A binder for this anti-sigma factor antagonist faces a chemically mixed site, where helices and loops set hydrocarbon side chains beside hydroxyls, amides and positive charges. Covering the nonpolar groups releases water, but any polar group buried along with them needs a new partner.

Target sequence: MEFTYKIEEKKDYCVLHFSGNLIEKSQALEMFDRFEELLNKDCKKFVIDMAGFKYMNSTGLNTLITILTKARKSGGEAIIASVPDNIKSLMLITKLNNIFTIAGNESEAEKLFLKEA

Starting binder, a helical miniprotein of 72 residues: SKEEEKKRILREIDELADKLRRIFDKGFAELMKARSEGDKKKAKEVMEEMKEAADPKVKRLKELFKEYRKLQ

Structure prediction before any mutation:
């Protein structure tokens, strides 16, 4: 199963919808080009929607780390939404829940962004 | 200076992110191997090793994000 993504630009944030499997870094290169374009357009708030994401290996986890660091280095934020239970468990074990904000779904992530001043 | 402090923080963020990515590359490869062999004891050991290696770096990275935000 290949990796695919879709971008939705909303009024107050952008959504990156991930689907499939991310096994090799090369699969995400185009997504990162588009992500950088969004950062250059001053989109600073991102929701990473993982509802369609089935398998997460180190490439997938490391992609999330890279997105988070780039967003925060730009003065923004990334919220991870719809995280499968097995991936959520891995984030707790590795303590990544201490640097990621995790929401149950995109709607909950939107509420977190709207509460920001 | 403030600009020098920002550059130091950004370098350390990048270094820690790189170290974390390497920890997970190694750990997930070992975890997949242990699971494919049905070795539950090794799988638990790998998970604990990843936790021990990652925890101080995640904690430091969290602090660096807070420091950087204050300088923006």
């Amino acid at each position: 199963m290949e990796f695919t993504y879709k971008i939705e630009e909303k009024k107050d944030y952008c959504v990156l919808h991930f689907s499939g499997n991310l096994i090799e870094k090369s699969q995400a290169l185009e997504m990162f080009d588009r992500f950088e374009e969004l950062l250059n357009k001053d989109c600073k708030k991102f929701v990473i929607d993982m509802a369609g994401f089935k398998y997460m290996n180190s490439t997938g986890l490391n992609t999330l780390i890279t997105i988070l660091t780039k967003a925060r280095k730009s003065g923004g934020e990334a919220i991870i939404a719809s995280v499968p239970d097995n991936i959520k468990s891995l984030m707790l074990i590795t303590k990544l829940n201490n640097i990621f904000t995790i929401a149950g779904n995109e709607s909950e992530a939107e509420k977190l962004f709207l509460k920001e001043a | 200076s403030k600009e020098e402090e920002k550059k130091r923080i950004l370098r350390e963020i990048d270094e820690l992110a790189d170290k974390l990515r390497r920890i997970f590359d190694k750990g997930f490869a070992e975890l997949m191997k242990a699971r494919s062999e049905g070795d539950k004891k090794k799988a638990k050991e790998v998970m604990e090793e990843m936790k021990e290696a990652a925890d101080p770096k995640v904690k430091r990275l969290k602090e660096l994000f807070k420091e950087y935000r204050k300088l923006q």

All structures and binding outcomes here are computational predictions, not measurements. Each variant mutates the incumbent, the best binder so far, and is compared with it.

## Variant 1

What follows from glutamate in place of Met47 and serine in place of Lys51, both in helix 2?

The pair is predicted to be beneficial and is carried forward. Glu47 keeps methionine's contact with target Ile93. Lys51 lay against target Ile93 and Lys95, whereas Ser51 hydrogen-bonds to the Ile93 backbone. That bond may help, as may removing a positive charge near Lys95.

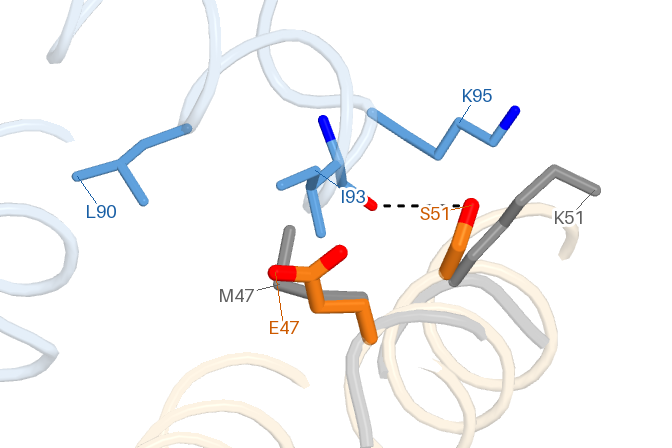
Mutations to Ser51 and Glu47 near target Ile93 and Lys95, with old side chains gray, new ones orange and target residues blue. Each close-up shows one of several predicted models, with close polar atoms joined by dashes; only those that persist from model to model count as bonds in the text.

## Variant 2

Does threonine in place of Glu47 matter?

It is predicted to be neutral, so glutamate stays. Both touch target Ile93, suggesting that this contact needs no charge.

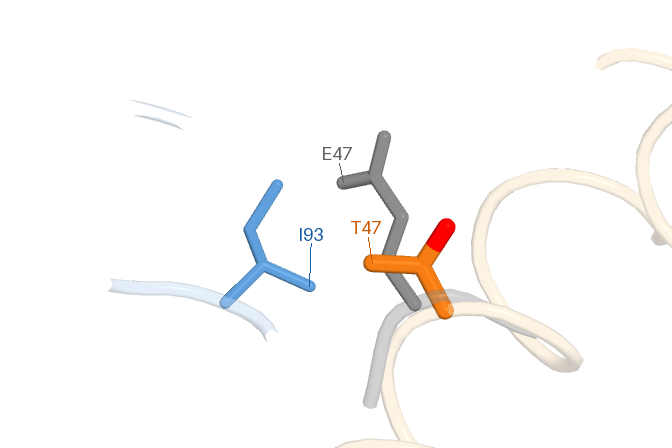
Threonine in place of Glu47, beside target Ile93.

## Variant 3

What about serine in place of Ala17, in helix 1?

The calculation has no preference, and alanine remains. Either residue only grazes target Ile65 and Thr69, and the added hydroxyl finds no partner there.

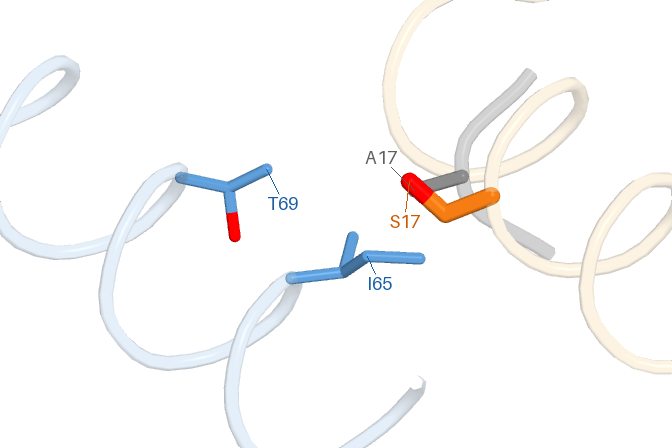
Serine in place of Ala17, near target Ile65 and Thr69.

## Variant 4

How do glutamine in place of Asp25 (helix 1) and valine in place of Met50 (helix 2) fare?

They match the incumbent in silico and are not kept. Gln25 loses aspartate's hydrogen bonds to target Ser58 and Asn62, while Val50 fits more closely against target Ile93. The effects may cancel.

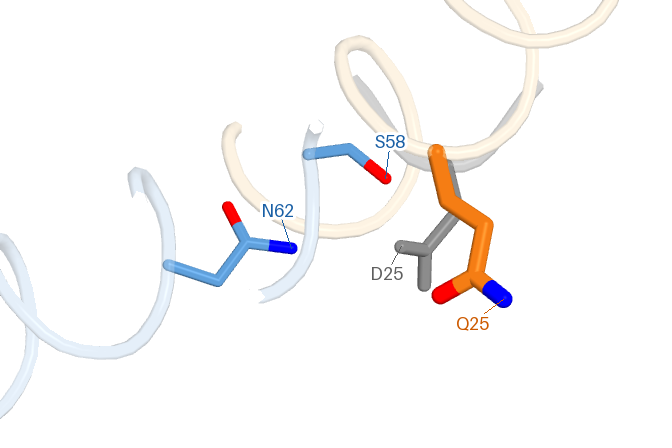
Glutamine in place of Asp25, near target Ser58 and Asn62.

## Variant 5

What happens with histidine in place of both Arg21 and Asp25, and glutamine in place of both Phe28 and Tyr68?

The calculation strongly disfavors this variant. In helix 1, the histidines give up hydrogen bonds to target Thr66 and Asn62. Gln28 bonds to target Tyr55 but loses the ring's contacts with Asn57, Ser58 and Leu61. In helix 2, Gln68 still touches target Lys73. This variant alone cannot apportion the loss.

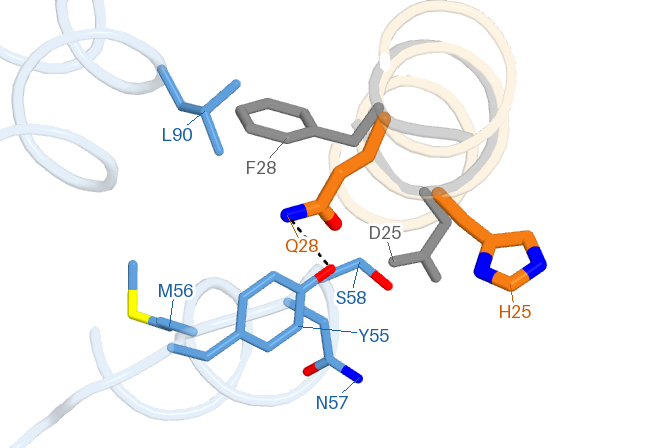
Mutations to Gln28 and His25 near target Tyr55, Ser58 and Leu90, with the old binder overlaid on the new pose.

## Variant 6

Do glutamine in place of Leu10 (helix 1) and glutamine in place of Asp55 (helix 2) change anything?

The pair is predicted to be neutral and is set aside. Gln10 still meets target Lys73. Gln55 adds a hydrogen bond to the target's Ile93 backbone, but binder Glu47 loses contact with that residue, perhaps offsetting it.

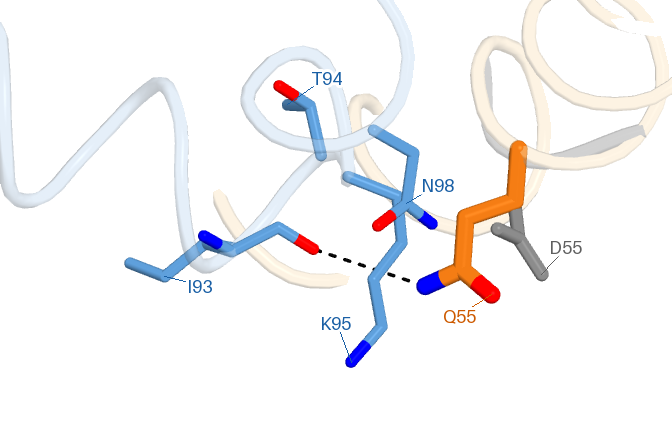
Glutamine in place of Asp55, near target Ile93, Thr94 and Lys95.

## Variant 7

What does glutamine in place of Phe28 do alone?

It underperforms in silico by a wide margin. The ring covered target Asn57, Ser58, Leu61 and Leu90. Glutamine retains Leu90 and hydrogen-bonds to the target's Met56 backbone, apparently a poor exchange for a broad nonpolar face. This mutation could explain much of variant 5.

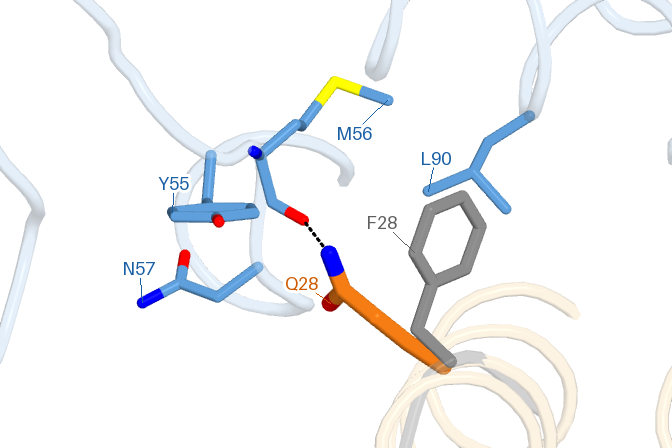
Glutamine in place of Phe28 near target Met56 and Leu90, with the old binder overlaid on the new pose.

## Variant 8

And asparagine in place of Phe24, one turn earlier?

This mutation is favored by the calculation and joins the incumbent. The ring rested on target Ile65, Thr94 and Leu96. Asparagine keeps only Thr94 of these but hydrogen-bonds to target Asn62. Pairing with that amide may be worth more than the lost nonpolar contact.

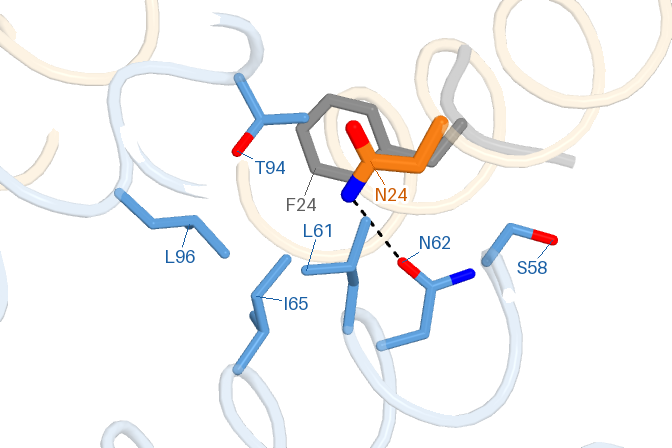
Asparagine in place of Phe24, among target Asn62, Ile65, Thr94 and Leu96.

## Variant 9

What comes of tyrosine in place of Asn24 with methionine in place of Ser51?

The combination is predicted to be deleterious. Tyr24 contacts target Leu61, Ile65 and Leu96 and bonds to the Thr94 backbone, while Met51 lies along target Ile93 and Lys95. The added bulk seems not to repay the lost hydrogen bonds to target Asn62 and Ile93.

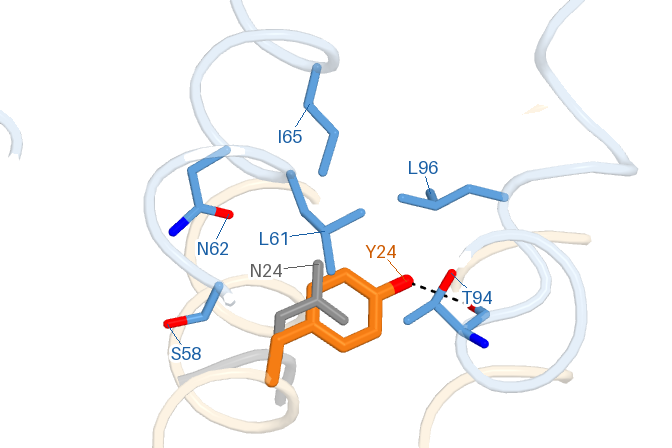
Tyrosine in place of Asn24, among target Leu61, Asn62 and Thr94.

## Variant 10

How does helix 2 take serine in place of Ala54 and asparagine in place of Val58?

The variant underperforms in silico. Both original side chains leaned on target Lys95. Ser54 loses that contact, and Asn58 instead bonds to the target backbone at Thr94 and Lys95. Binder Ser51 also loses its hydrogen bond, which may contribute.

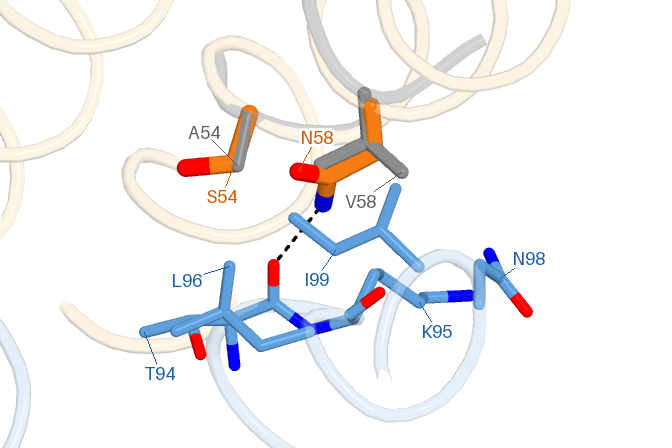
Mutations to Asn58 and Ser54, near target Thr94, Lys95 and Ile99.

## Variant 11

What results from leucine in place of Asn24, lysine in place of Ser51, glutamine in place of Phe65 and tryptophan in place of Tyr68?

Together they are predicted to be strongly deleterious. The hydrogen bonds of binder Asn24 and Ser51 vanish, and Lys51 brings a like charge near target Lys95. Late in helix 2, Gln65 and Trp68 bond to target Arg72, but phenylalanine's contact with target Thr69 is gone. Any of these losses could matter.

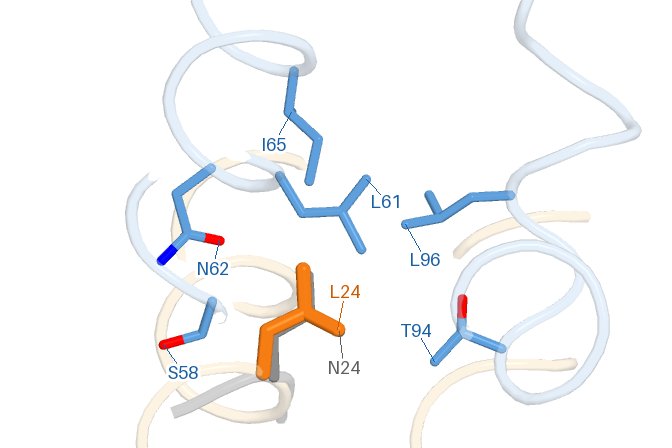
Leucine in place of Asn24, among target Leu61, Asn62 and Leu96.

## Variant 12

Does a charge reversal, glutamate in place of Arg21, register?

The calculation is indifferent, and arginine stays. Contact with target Asn62, including a backbone hydrogen bond, survives. The bond to target Thr66 disappears and so seems dispensable.

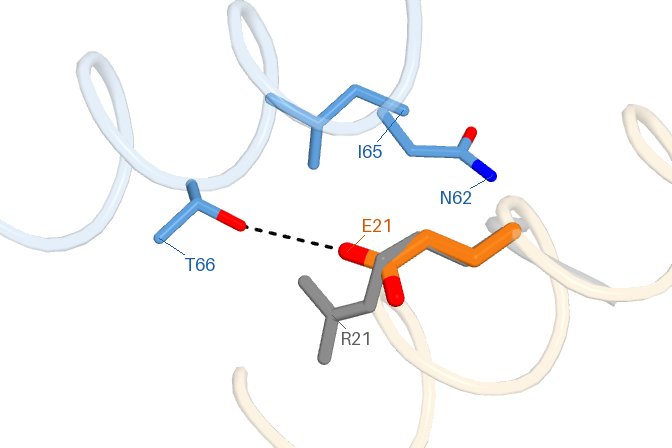
Glutamate in place of Arg21, near target Asn62 and Thr66.

## Variant 13

What about leucine in place of Arg21, with histidine in place of Lys62 in helix 2?

This pair is disfavored by the calculation. Leu21 trades the bond to target Thr66 for contact with Ile65. His62 loses lysine's bond to the target's Asn98 backbone and most contact with Ile99. Given variant 12, losing Thr66 is unlikely to be the whole cause.

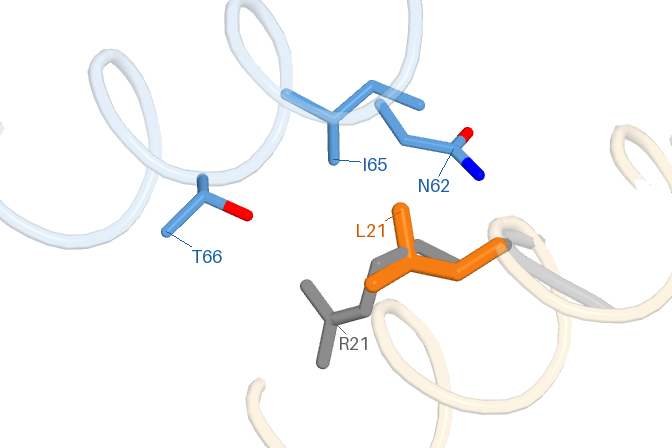
Leucine in place of Arg21, near target Asn62, Ile65 and Thr66.

## Variant 14

How do glutamate in place of Ala17, lysine in place of Arg21, asparagine in place of Asp25 and leucine in place of Asp55 fare?

They outperform the incumbent in silico, and all are carried forward. Glu17 reaches target Ile65 and Thr69, which alanine only brushed, and hydrogen-bonds to the threonine. Lys21 keeps arginine's bonds and adds contact with target Ile65. Asn25 still bonds to target Ser58 and Asn62, and Leu55 still meets target Lys95. Fuller coverage of the target helix is a plausible cause, but no mutation is isolated.

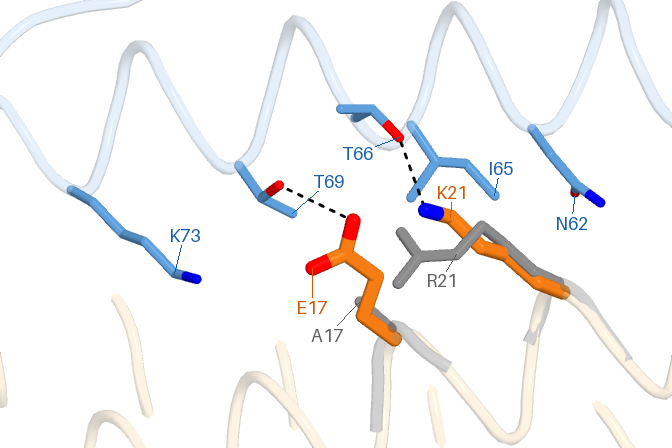
Mutations to Lys21 and Glu17, along target Asn62, Ile65, Thr66 and Thr69.

## Variant 15

What follows from isoleucine in place of Ser51 and glutamine in place of Tyr68?

The change is predicted to be deleterious. Isoleucine touches target Ile93 but has no hydroxyl to offer its backbone. Gln68 exchanges the ring's packing against target Lys73 for backbone bonds to Arg72 and Lys73. Either trade could be responsible.

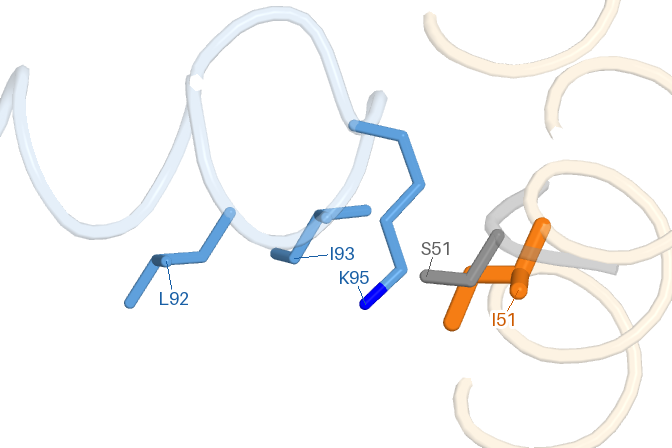
Isoleucine in place of Ser51, beside target Ile93 and Lys95.

## Variant 16

Do threonine in place of Val58 and alanine in place of Lys62 shift the balance?

They tie with the incumbent in silico and are not adopted. Threonine, shaped like valine, stays against target Lys95 and adds hydrogen bonds to its backbone and to target Asn98. Binder Lys62 scarcely reaches the target in this incumbent, so trimming it probably costs little.

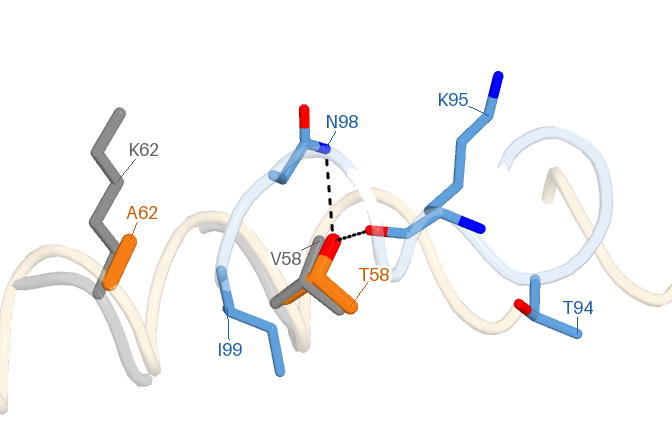
Mutations to Thr58 and Ala62, near target Lys95, Asn98 and Ile99.

## Variant 17

What if threonine in place of Val58 comes with histidine in place of Tyr68?

The predicted effect is neutral, and the incumbent stands. Thr58 again bonds to target Asn98. His68 bonds to the target's Arg72 backbone and keeps a ring against Lys73, which may be enough to stand in for tyrosine.

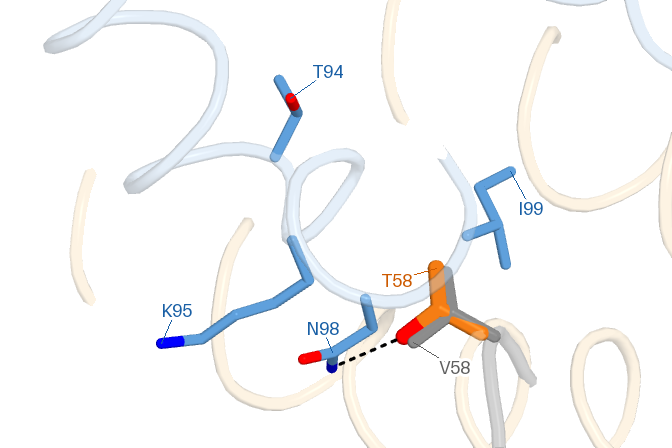
Threonine in place of Val58, near target Lys95 and Asn98.

## Variant 18

How about glutamate in place of Leu10 with alanine in place of Lys62?

The calculation neither favors nor disfavors them, so neither is kept. Glu10 loosens leucine's contact with target Lys73 and forms no salt bridge. Ala62, like lysine, only skims target Asn98 and Ile99.

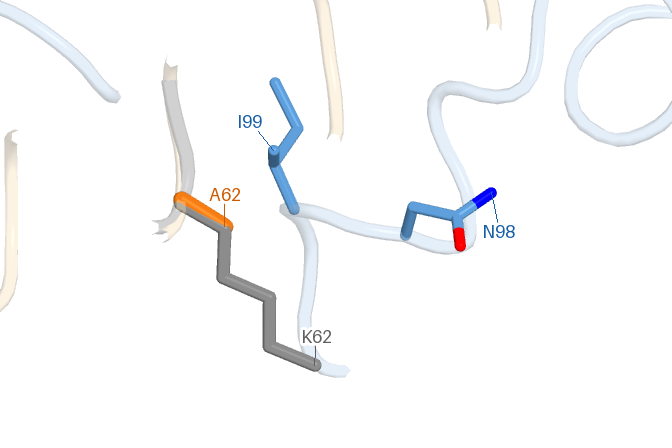
Alanine in place of Lys62, near target Asn98 and Ile99.

## The resulting binder

Variant 14 is the best overall and far outperforms the start in silico. It carries Glu17, Lys21, Asn24, Asn25, Glu47, Ser51 and Leu55.

Final sequence: SKEEEKKRILREIDELEDKLKRINNKGFAELMKARSEGDKKKAKEVEEEMSEAALPKVKRLKELFKEYRKLQ

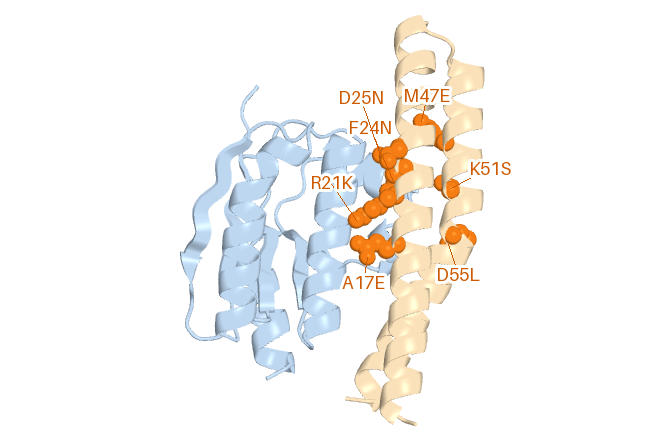
The final complex, with the target pale blue, the binder pale orange and side chains that differ from the start as orange spheres.

On binder helix 1, the predictions favor an aromatic ring at position 28, against target Asn57, Ser58 and Leu90, and a small amide at position 24, paired with target Asn62. Single mutations support both. Long polar side chains at binder positions 17 and 21 and an amide at 25 are favored only as part of a group.

On helix 2, where the evidence comes mostly from combined mutations, the predictions favor serine at 51, bonded to the target's Ile93 backbone. They also favor compact residues at 54 and 58 against target Lys95, and rings at 65 and 68 against target Thr69, Arg72 and Lys73. Binder positions 10, 47 and 55 appear tolerant.

The calculations argue against glutamine at binder position 28 and, less directly, against large hydrophobes at 24 and bulk or positive charge at 51. An added hydrogen bond is no assurance of better predicted binding, especially when it displaces existing packing.